# A minibinder against an HTH hxlR-type domain-containing protein

Our target is an HTH hxlR-type domain-containing protein, and our binder is a helical miniprotein of 75 residues. Every structure and binding effect we discuss is predicted by computation, with none measured in a laboratory.

Here is the target sequence: MPLGKDYRDQPCSLARALEDVGERWTLLILRDVLFGITRFSDLRAHLDIPRAVLADRLAAMVAADLLDRRPYAAGREEYHPTAKALDLWPVLHGLLEWGERHHPAGAGRRRVFRHLPCHTPLDARGGCPECGTTPPPSEVEHLAGPGHTPRADHVSARLREPRPLLRPVRDAGPGH

And here is the starting binder: SVEDFIEDNYNYMRRIARRALASGDREEIRRDLKRLEYDLKSVLEILYEEGHADKLPAVERRFQKVVDEVERRLS

The two are predicted to dock like this:
């Protein structure tokens, strides 16, 4: 069996974690699921990912207990983050912050994360400087920032305005 | 773009304000007003931190009118 993508014999906890999240698309899919993008077709539209690759990655993420597969119509399923996946929010946020710092857009950050109750932008470590807390993902709101480049897909349009991090994009949202 | 950011947040705040102005419940209006005040503060903070301090006076004037309209509904 080829072992070029298996870290099971490595002794460190980072190598253990990479067994779950070390594949090319996995963290991008996790980001989208935490943004509330839960359906296969919506993930494809937003990620512009080949169909077979997405199917393989979602199956692997379900097997790794990062996603729950839930039926929502006959023969159709949604993918929702597990508690294990939610534990990765600070890691995902840290990578997003690292990406903004080292690959900046000209007009500023592409996406803003803020504390949902007070709307204060989170610091680089995911803390709310106004409240002095580190909010869980359920208390995080996100919105497109000044550096956002518009995309034509219907999912990206739904992500421009402020929304709670975990709210499914298929929900009507506040004020509906 | 920064212009898209400004317009998206203005439109978002207008929608909250429209809901508040149509409400017959003073507690709903107060919650929406507080949300608008926080949103304005957040938009200005983001513009400042992301290198768009030149935009602040015009954005504050324009967005404050949305907040003031809802505040007058309570007075």
């Amino acid at each position: 069996m080829p072992l070029g993508k298996d870290y099971r014999d490595q002794p460190c906890s980072l190598a253990r974690a990479l067994e779950d999240v070390g594949e090319r698309w996995t963290l991008l899919i996790l980001r989208d699921v935490l943004f509330g993008i839960t359906r296969f077709s919506d993930l494809r539209a937003h990620l512009d990912i080949p169909r077979a690759v997405l199917a393989d990655r979602l199956a692997a993420m379900v097997a790794a207990d990062l996603l729950d597969r839930r039926p929502y119509a006959a023969g159709r399923e949604e993918y929702h983050p597990t508690a294990k996946a939610l534990d990765l929010w600070p890691v995902l946020h840290g990578l997003l912050e690292w990406g903004e710092r080292h690959h900046p857009a000209g007009a500023g950050r592409r996406r803003v994360f803020r504390h949902l109750p007070c709307h204060t932008p989170l610091d680089a470590r995911g803390g709310c400087p106004e409240c002095g807390t580190t909010p869980p993902p359920s208390e995080v709101e996100h919105l497109a920032g000044p550096g956002h480049t518009p995309r034509a897909d219907h999912v990206s349009a739904r992500l421009r305005e402020p929304r709670p991090l975990l709210r499914p994009v298929r929900d009507a949202g506040p004020g509906h | 773009s920064v212009e898209d950011f400004i317009e998206d947040n203005y439109n978002y705040m207008r929608r909250i304000a429209r809901r508040a102005l149509a409400s017959g419940d003073r507690e709903e209006i107060r919650r929406d007003l507080k949300r608008l005040e926080y949103d304005l503060k957040s938009v200005l903070e983001i513009l400042y931190e992301e290198g768009h301090a030149d935009k602040l006076p015009a954005v504050e004037r324009r967005f404050q009118k949305v907040v003031d309209e809802v505040e007058r509904r309570l007075s």

The site is made mostly of loops and strands. The binder's first helix lies against target Gly145 and Pro146 and runs past Arg160, Glu161 and Pro162 toward the target's C-terminal tail. Its second helix crosses target Arg114, His119 and Pro121, ending beside the loop from Ala107 to Arg109.

Each candidate carries one or more replacements in the binder. It is built on, and compared with, the best design so far, which we call the incumbent.

## The second helix and its neighbours

We begin with Glu50Ser. In this variant, the predicted interaction with the target is weakened, so the starting design stays. Binder Glu50 rests against target Arg109 and Pro146 and hydrogen-bonds to the Arg109 backbone. Serine only grazes this region, and binder His52 also loses its packing against Pro146. The likely reason is that serine is too short to reach the loop.

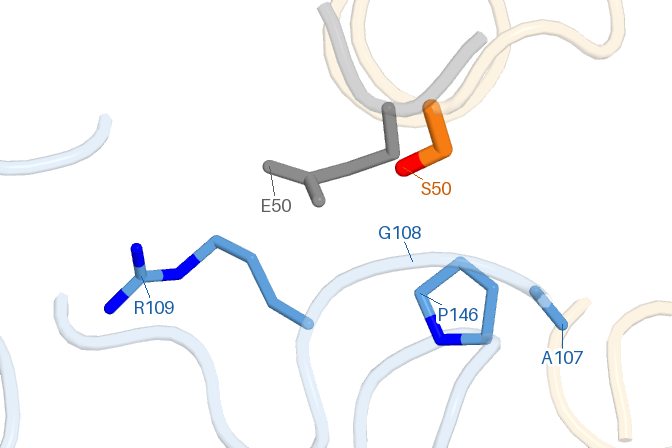
Glu50Ser is shown with the old side chain in gray, the new one in orange, and target Ala107, Gly108, Arg109 and Pro146 in blue. Dashes in these pictures mark polar contacts in a single prediction; the text follows the consensus of the predictions, so the two can differ.

Next come Tyr12Arg, Asp39His and Glu50Tyr, which together are predicted to render the binder far less potent at binding the target. In the incumbent, binder Tyr12 lies against target Glu161 and Pro162, while binder Asp39 forms a salt bridge with target Arg114 and a hydrogen bond with His119. The candidate alters these residues along with the loop contact at position 50. It has no reliable bound structure, and we cannot divide the blame.

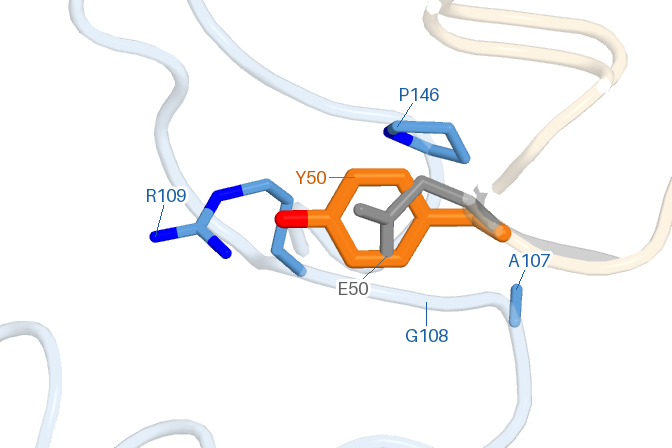
Glu50Tyr is shown near target Ala107, Gly108, Arg109 and Pro146, with the variant laid onto the earlier design's pose.

Now take Ser42Val. Modelled binding by this variant trails far behind that of the incumbent. Binder Ser42 sits against target His119 and hydrogen-bonds to that residue's backbone and to Arg114. Valine has a branched hydrocarbon side chain with no hydroxyl, and the binder can no longer be placed with confidence. This suggests a need for a small side chain that can hydrogen-bond.

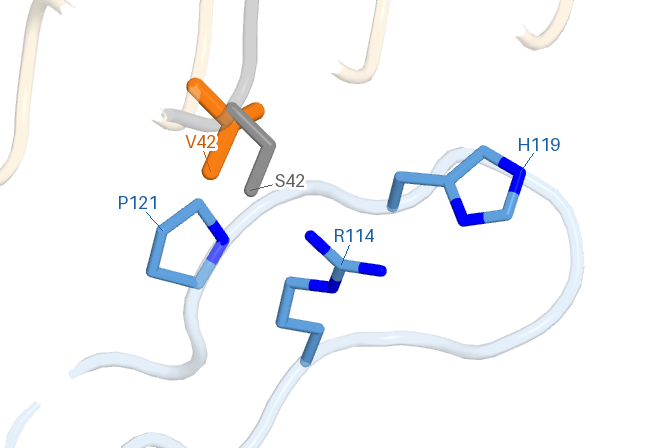
Ser42Val is shown with target Arg114, His119 and Pro121.

The candidate pairing Asn9Ile with Glu45Asp is predicted to be affinity-lowering. On the first helix, isoleucine settles against target Leu143 and Pro162, which asparagine only brushes. On the second, the shorter aspartate gives up glutamate's contact with target Pro121. Binder Asp39 also loses its hydrogen bond to target His119, and binder His52 its contact with Pro146. The losses seem to outweigh the new packing, though we do not see what isoleucine would do alone.

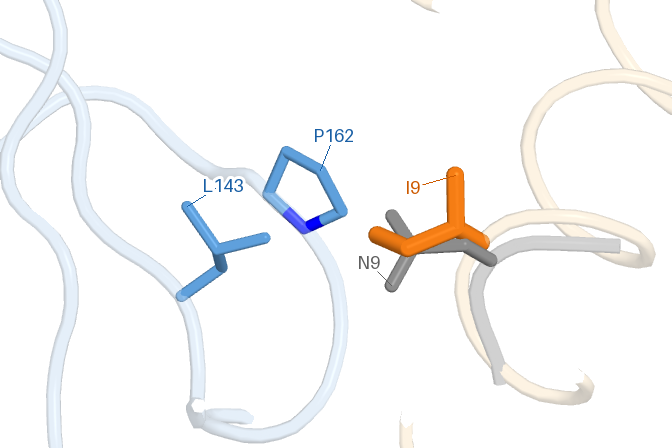
Asn9Ile is shown beside target Leu143 and Pro162.

Checked in silico, Ser42Trp with Glu50Tyr looks like a large downgrade, and no dependable pose emerges. Tryptophan removes the hydroxyl that links binder Ser42 to target Arg114 and His119, and adds a great deal of bulk. Crowding is a plausible cause, but tyrosine may also disturb the hold on the target's Arg109 loop.

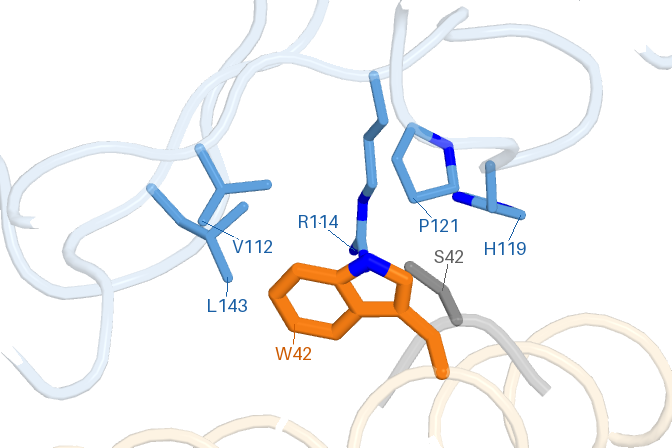
Ser42Trp is shown among target Val112, Arg114, His119, Pro121 and Leu143.

Consider Glu45Gln. This replacement is computed to be favorable for binding, and the candidate becomes our incumbent. Both side chains lie against target Pro121, so the contacts do not explain the gain. Glutamine keeps glutamate's length while dropping its charge, and a neutral amide may cost less to draw out of water against a proline ring. That reading also fits the earlier aspartate, which is both charged and shorter.

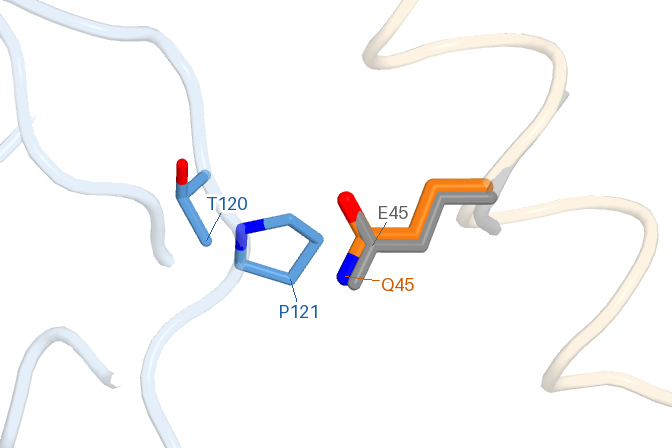
Glu45Gln is shown next to target Thr120 and Pro121.

## The surfaces around target Pro146 and His119

With Gln45 in place, we try Phe5His and Lys41Asn. In this variant, the modelled interaction is greatly weakened, with no trustworthy placement of the binder. Binder Phe5 covers target Gly145 and Pro146, whereas binder Lys41, salt-bridged to target Glu130 at the start, hardly reaches it in this incumbent. That makes the smaller, more polar ring at position 5 the natural suspect, although the pair does not isolate it.

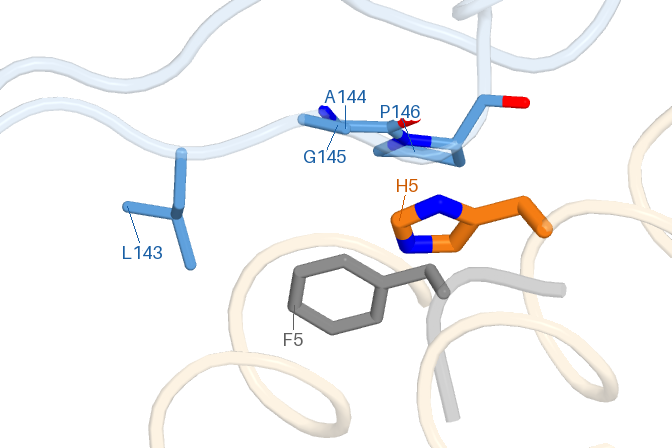
Phe5His is shown with target Leu143, Ala144, Gly145 and Pro146.

Phe5Val, Tyr12Trp and Arg35Gln together are expected to make the binder much less potent at binding. In the incumbent, binder Arg35 leans on and hydrogen-bonds to target His119 and forms a salt bridge with Glu141, though it sits near the like charge of target Arg114. Glutamine cannot make that bridge, valine offers less surface to target Pro146, and tryptophan adds bulk beside target Glu161 and Pro162. The pose is too uncertain to tell us which matters.

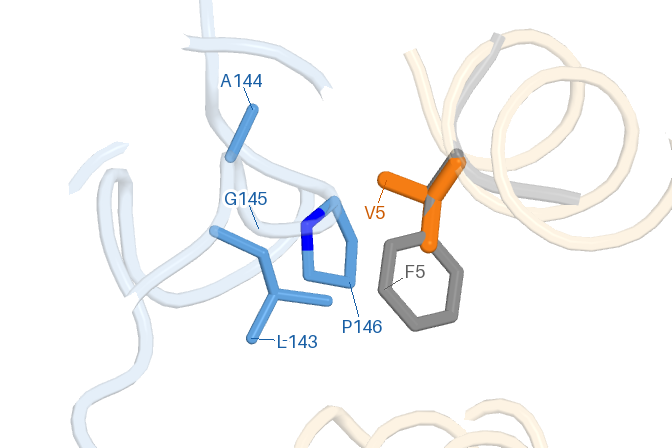
Phe5Val is shown against target Leu143 through Pro146, with the variant overlaid on the earlier design's pose.

What about Arg35Asp with Glu50Tyr? Predicted binding falls far short of the incumbent's, and again no convincing complex forms. Aspartate reverses the charge facing target Glu141, while tyrosine puts a large ring where glutamate fits against target Gly108, Arg109 and Pro146. Every candidate we have seen with Tyr50 fares very poorly, but each carries other replacements too.

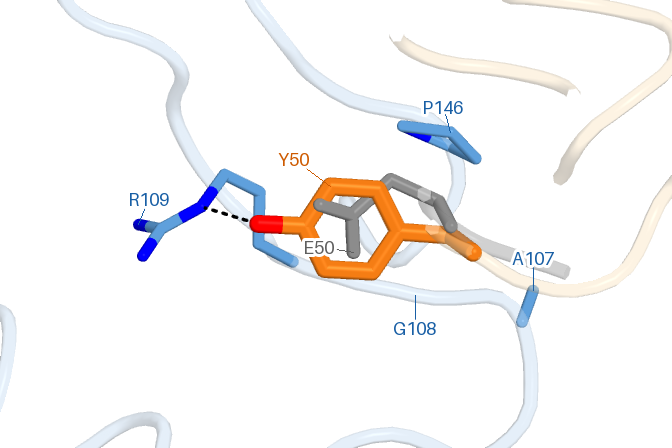
Glu50Tyr is shown beside target Ala107, Gly108, Arg109 and Pro146.

Now we combine Arg35Asp, Asp39Arg and Glu50Asn. This variant is predicted to be affinity-enhancing, and all three replacements join Gln45 in the incumbent. Notice that binder positions 35 and 39, about one helical turn apart, have traded charges. Asp35 keeps a hydrogen bond to target His119, while Arg39 takes over the packing against His119 and the salt bridge with Glu141. The old bridge to target Arg114 is gone, and a like charge still sits near it.

Binder Asn50 preserves glutamate's loop contacts, including the hydrogen bond to the target's Arg109 backbone. Elsewhere, binder Tyr12 reaches target Pro174, binder Lys41 recovers its bridge to Glu130, and binder Ile46 regains contact with Pro121. The set may seat the binder better, but no single replacement can claim the credit. We do learn that Asp35 is acceptable in suitable company.

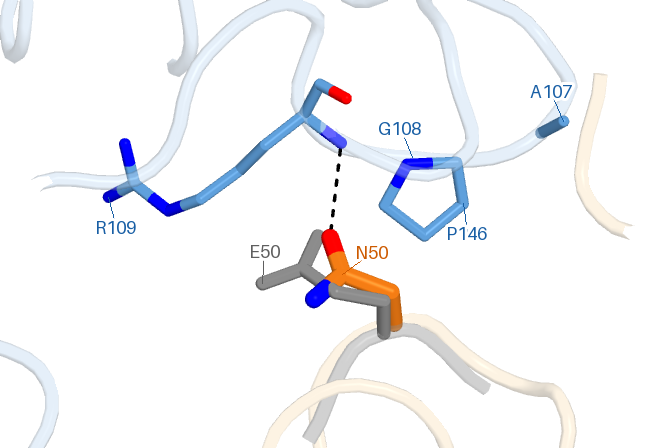
Glu50Asn is shown with target Ala107, Gly108, Arg109 and Pro146.

Then we have Arg39Glu with Ser42Asp. In silico, this looks like a major step down, leaving the binding pose unresolved. Acids might seem suitable partners for target Arg114. However, glutamate at binder position 39 probably turns the attraction to target Glu141 into repulsion. And a charged aspartate at 42, unlike serine, cannot donate a side-chain hydrogen bond, which may cost it the link to the target's His119 backbone.

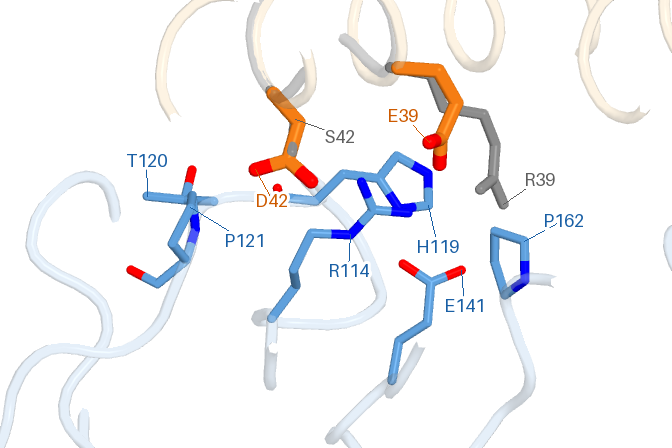
Ser42Asp and Arg39Glu are shown near target Arg114, His119, Pro121 and Glu141, with the variant laid onto the earlier design's pose.

## The first helix and the adjoining edge

Asp8Phe, Arg15Lys and Lys41Gly, taken together, are computed to be strongly unfavorable for binding. Phenylalanine touches target Arg160 but cannot reproduce aspartate's salt bridge. Lysine at 15 keeps the bridge to target Glu161, while glycine at 41 loses the one to Glu130. Lost charge pairing is a reasonable explanation, and glycine may also loosen the second helix, but these effects are not separated.

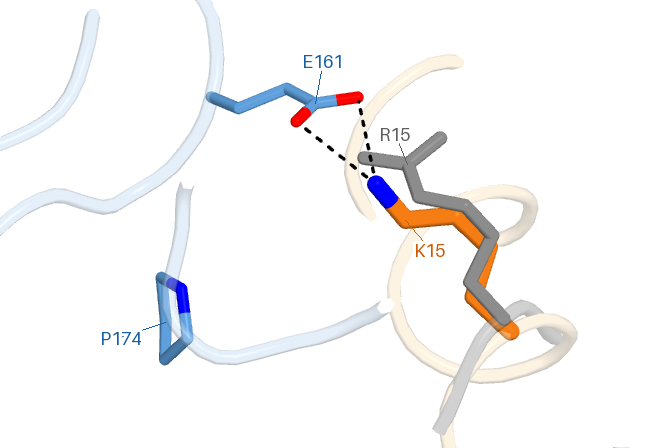
Arg15Lys is shown with target Glu161 and Pro174.

Our next pair is Tyr12Val and Tyr38Leu. In this variant, the predicted interaction is strengthened, and both replacements are carried forward. Each smaller side chain gives something up: Val12 keeps target Glu161 and Pro174 but leaves Pro162, and Leu38 keeps target Cys118 but leaves His119. Meanwhile, binder Arg15 gains hydrogen bonds to the target's Pro174 backbone and His176, and lies against Gly175. Perhaps trimming the rings lets the target's tail come closer to the helix.

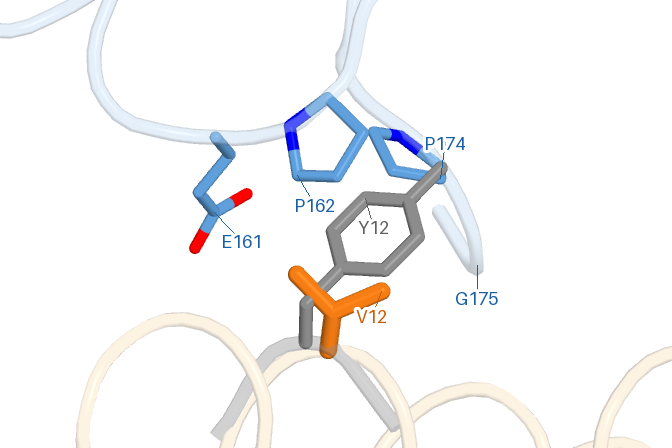
Tyr12Val is shown among target Glu161, Pro162, Pro174 and Gly175.

Now take Phe5Asn. Modelled binding by this variant trails that of the incumbent. Asparagine still touches target Gly145 and Pro146, and even adds hydrogen bonds to the backbone of Ala144 and Gly145. But the backbone hydrogen bonds from binder Ser1 to target Pro146 and His148, and from binder Val2 to Pro146, disappear. The phenyl ring may help position the binder's N-terminus for that pairing.

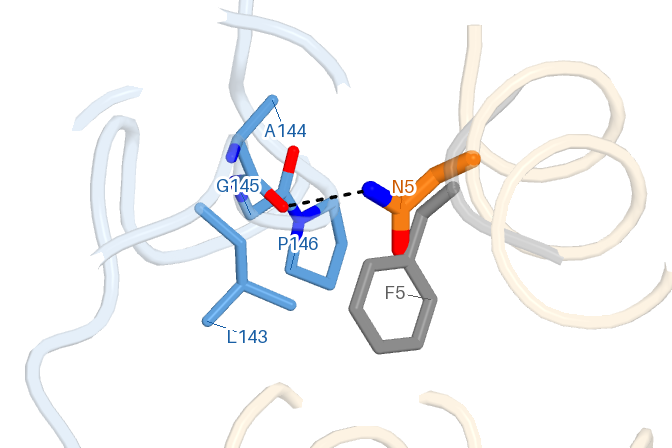
Phe5Asn is shown beside target Leu143, Ala144, Gly145 and Pro146.

At the same position, Phe5Gly is predicted to be sharply affinity-lowering, and the binder finds no reliable placement. Glycine leaves no side chain to cover target Gly145 and Pro146, and it tends to destabilize helices. Either effect could explain a larger setback than we see with asparagine.

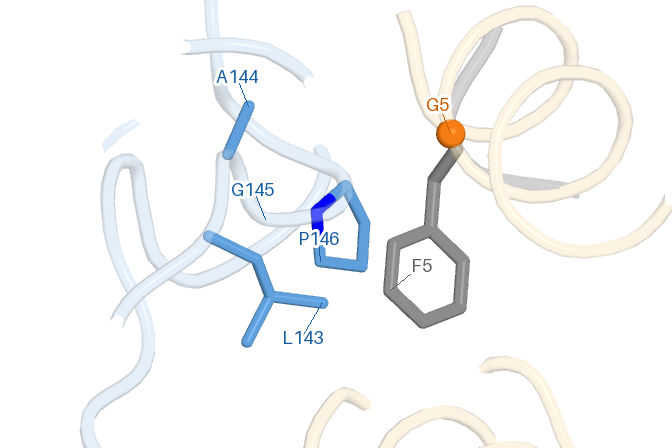
Phe5Gly is shown near target Leu143 through Pro146, with the variant overlaid on the earlier design's pose.

## The interface as a whole

The best design overall carries Tyr12Val, Arg35Asp, Tyr38Leu, Asp39Arg, Glu45Gln and Glu50Asn. It is predicted to bind far better than the starting design, and its interface is modelled with confidence.

Here is its sequence: SVEDFIEDNYNVMRRIARRALASGDREEIRRDLKDLELRLKSVLQILYENGHADKLPAVERRFQKVVDEVERRLS

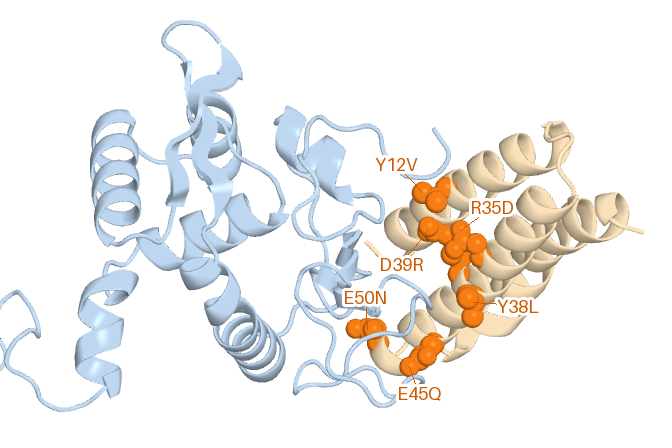
The whole final complex is shown with the target in pale blue, the binder in pale orange, and side chains that differ from the start as orange spheres.

So what does this target want? The predictions most clearly favor keeping binder Phe5, a hydrophobic ring over target Gly145 and Pro146, and binder Ser42, a small hydroxyl beside target Arg114 and His119. They favor neutral glutamine at binder position 45, against target Pro121, and a polar side chain at 50 that reaches the target's Arg109 backbone, as glutamate and asparagine do.

From grouped replacements, the predictions favor binder Asp35 with Arg39, facing target His119 and Glu141, and modest aliphatic side chains at 12 and 38. They also support keeping binder Asp8, Arg15 and Lys41 paired with target Arg160, Glu161 and Glu130, respectively.

They argue against glycine or asparagine at binder position 5, valine at 42 and serine at 50. With less certainty, because other replacements come along, they also discourage histidine or valine at 5, tryptophan or aspartate at 42, tyrosine at 50 and glycine at 41.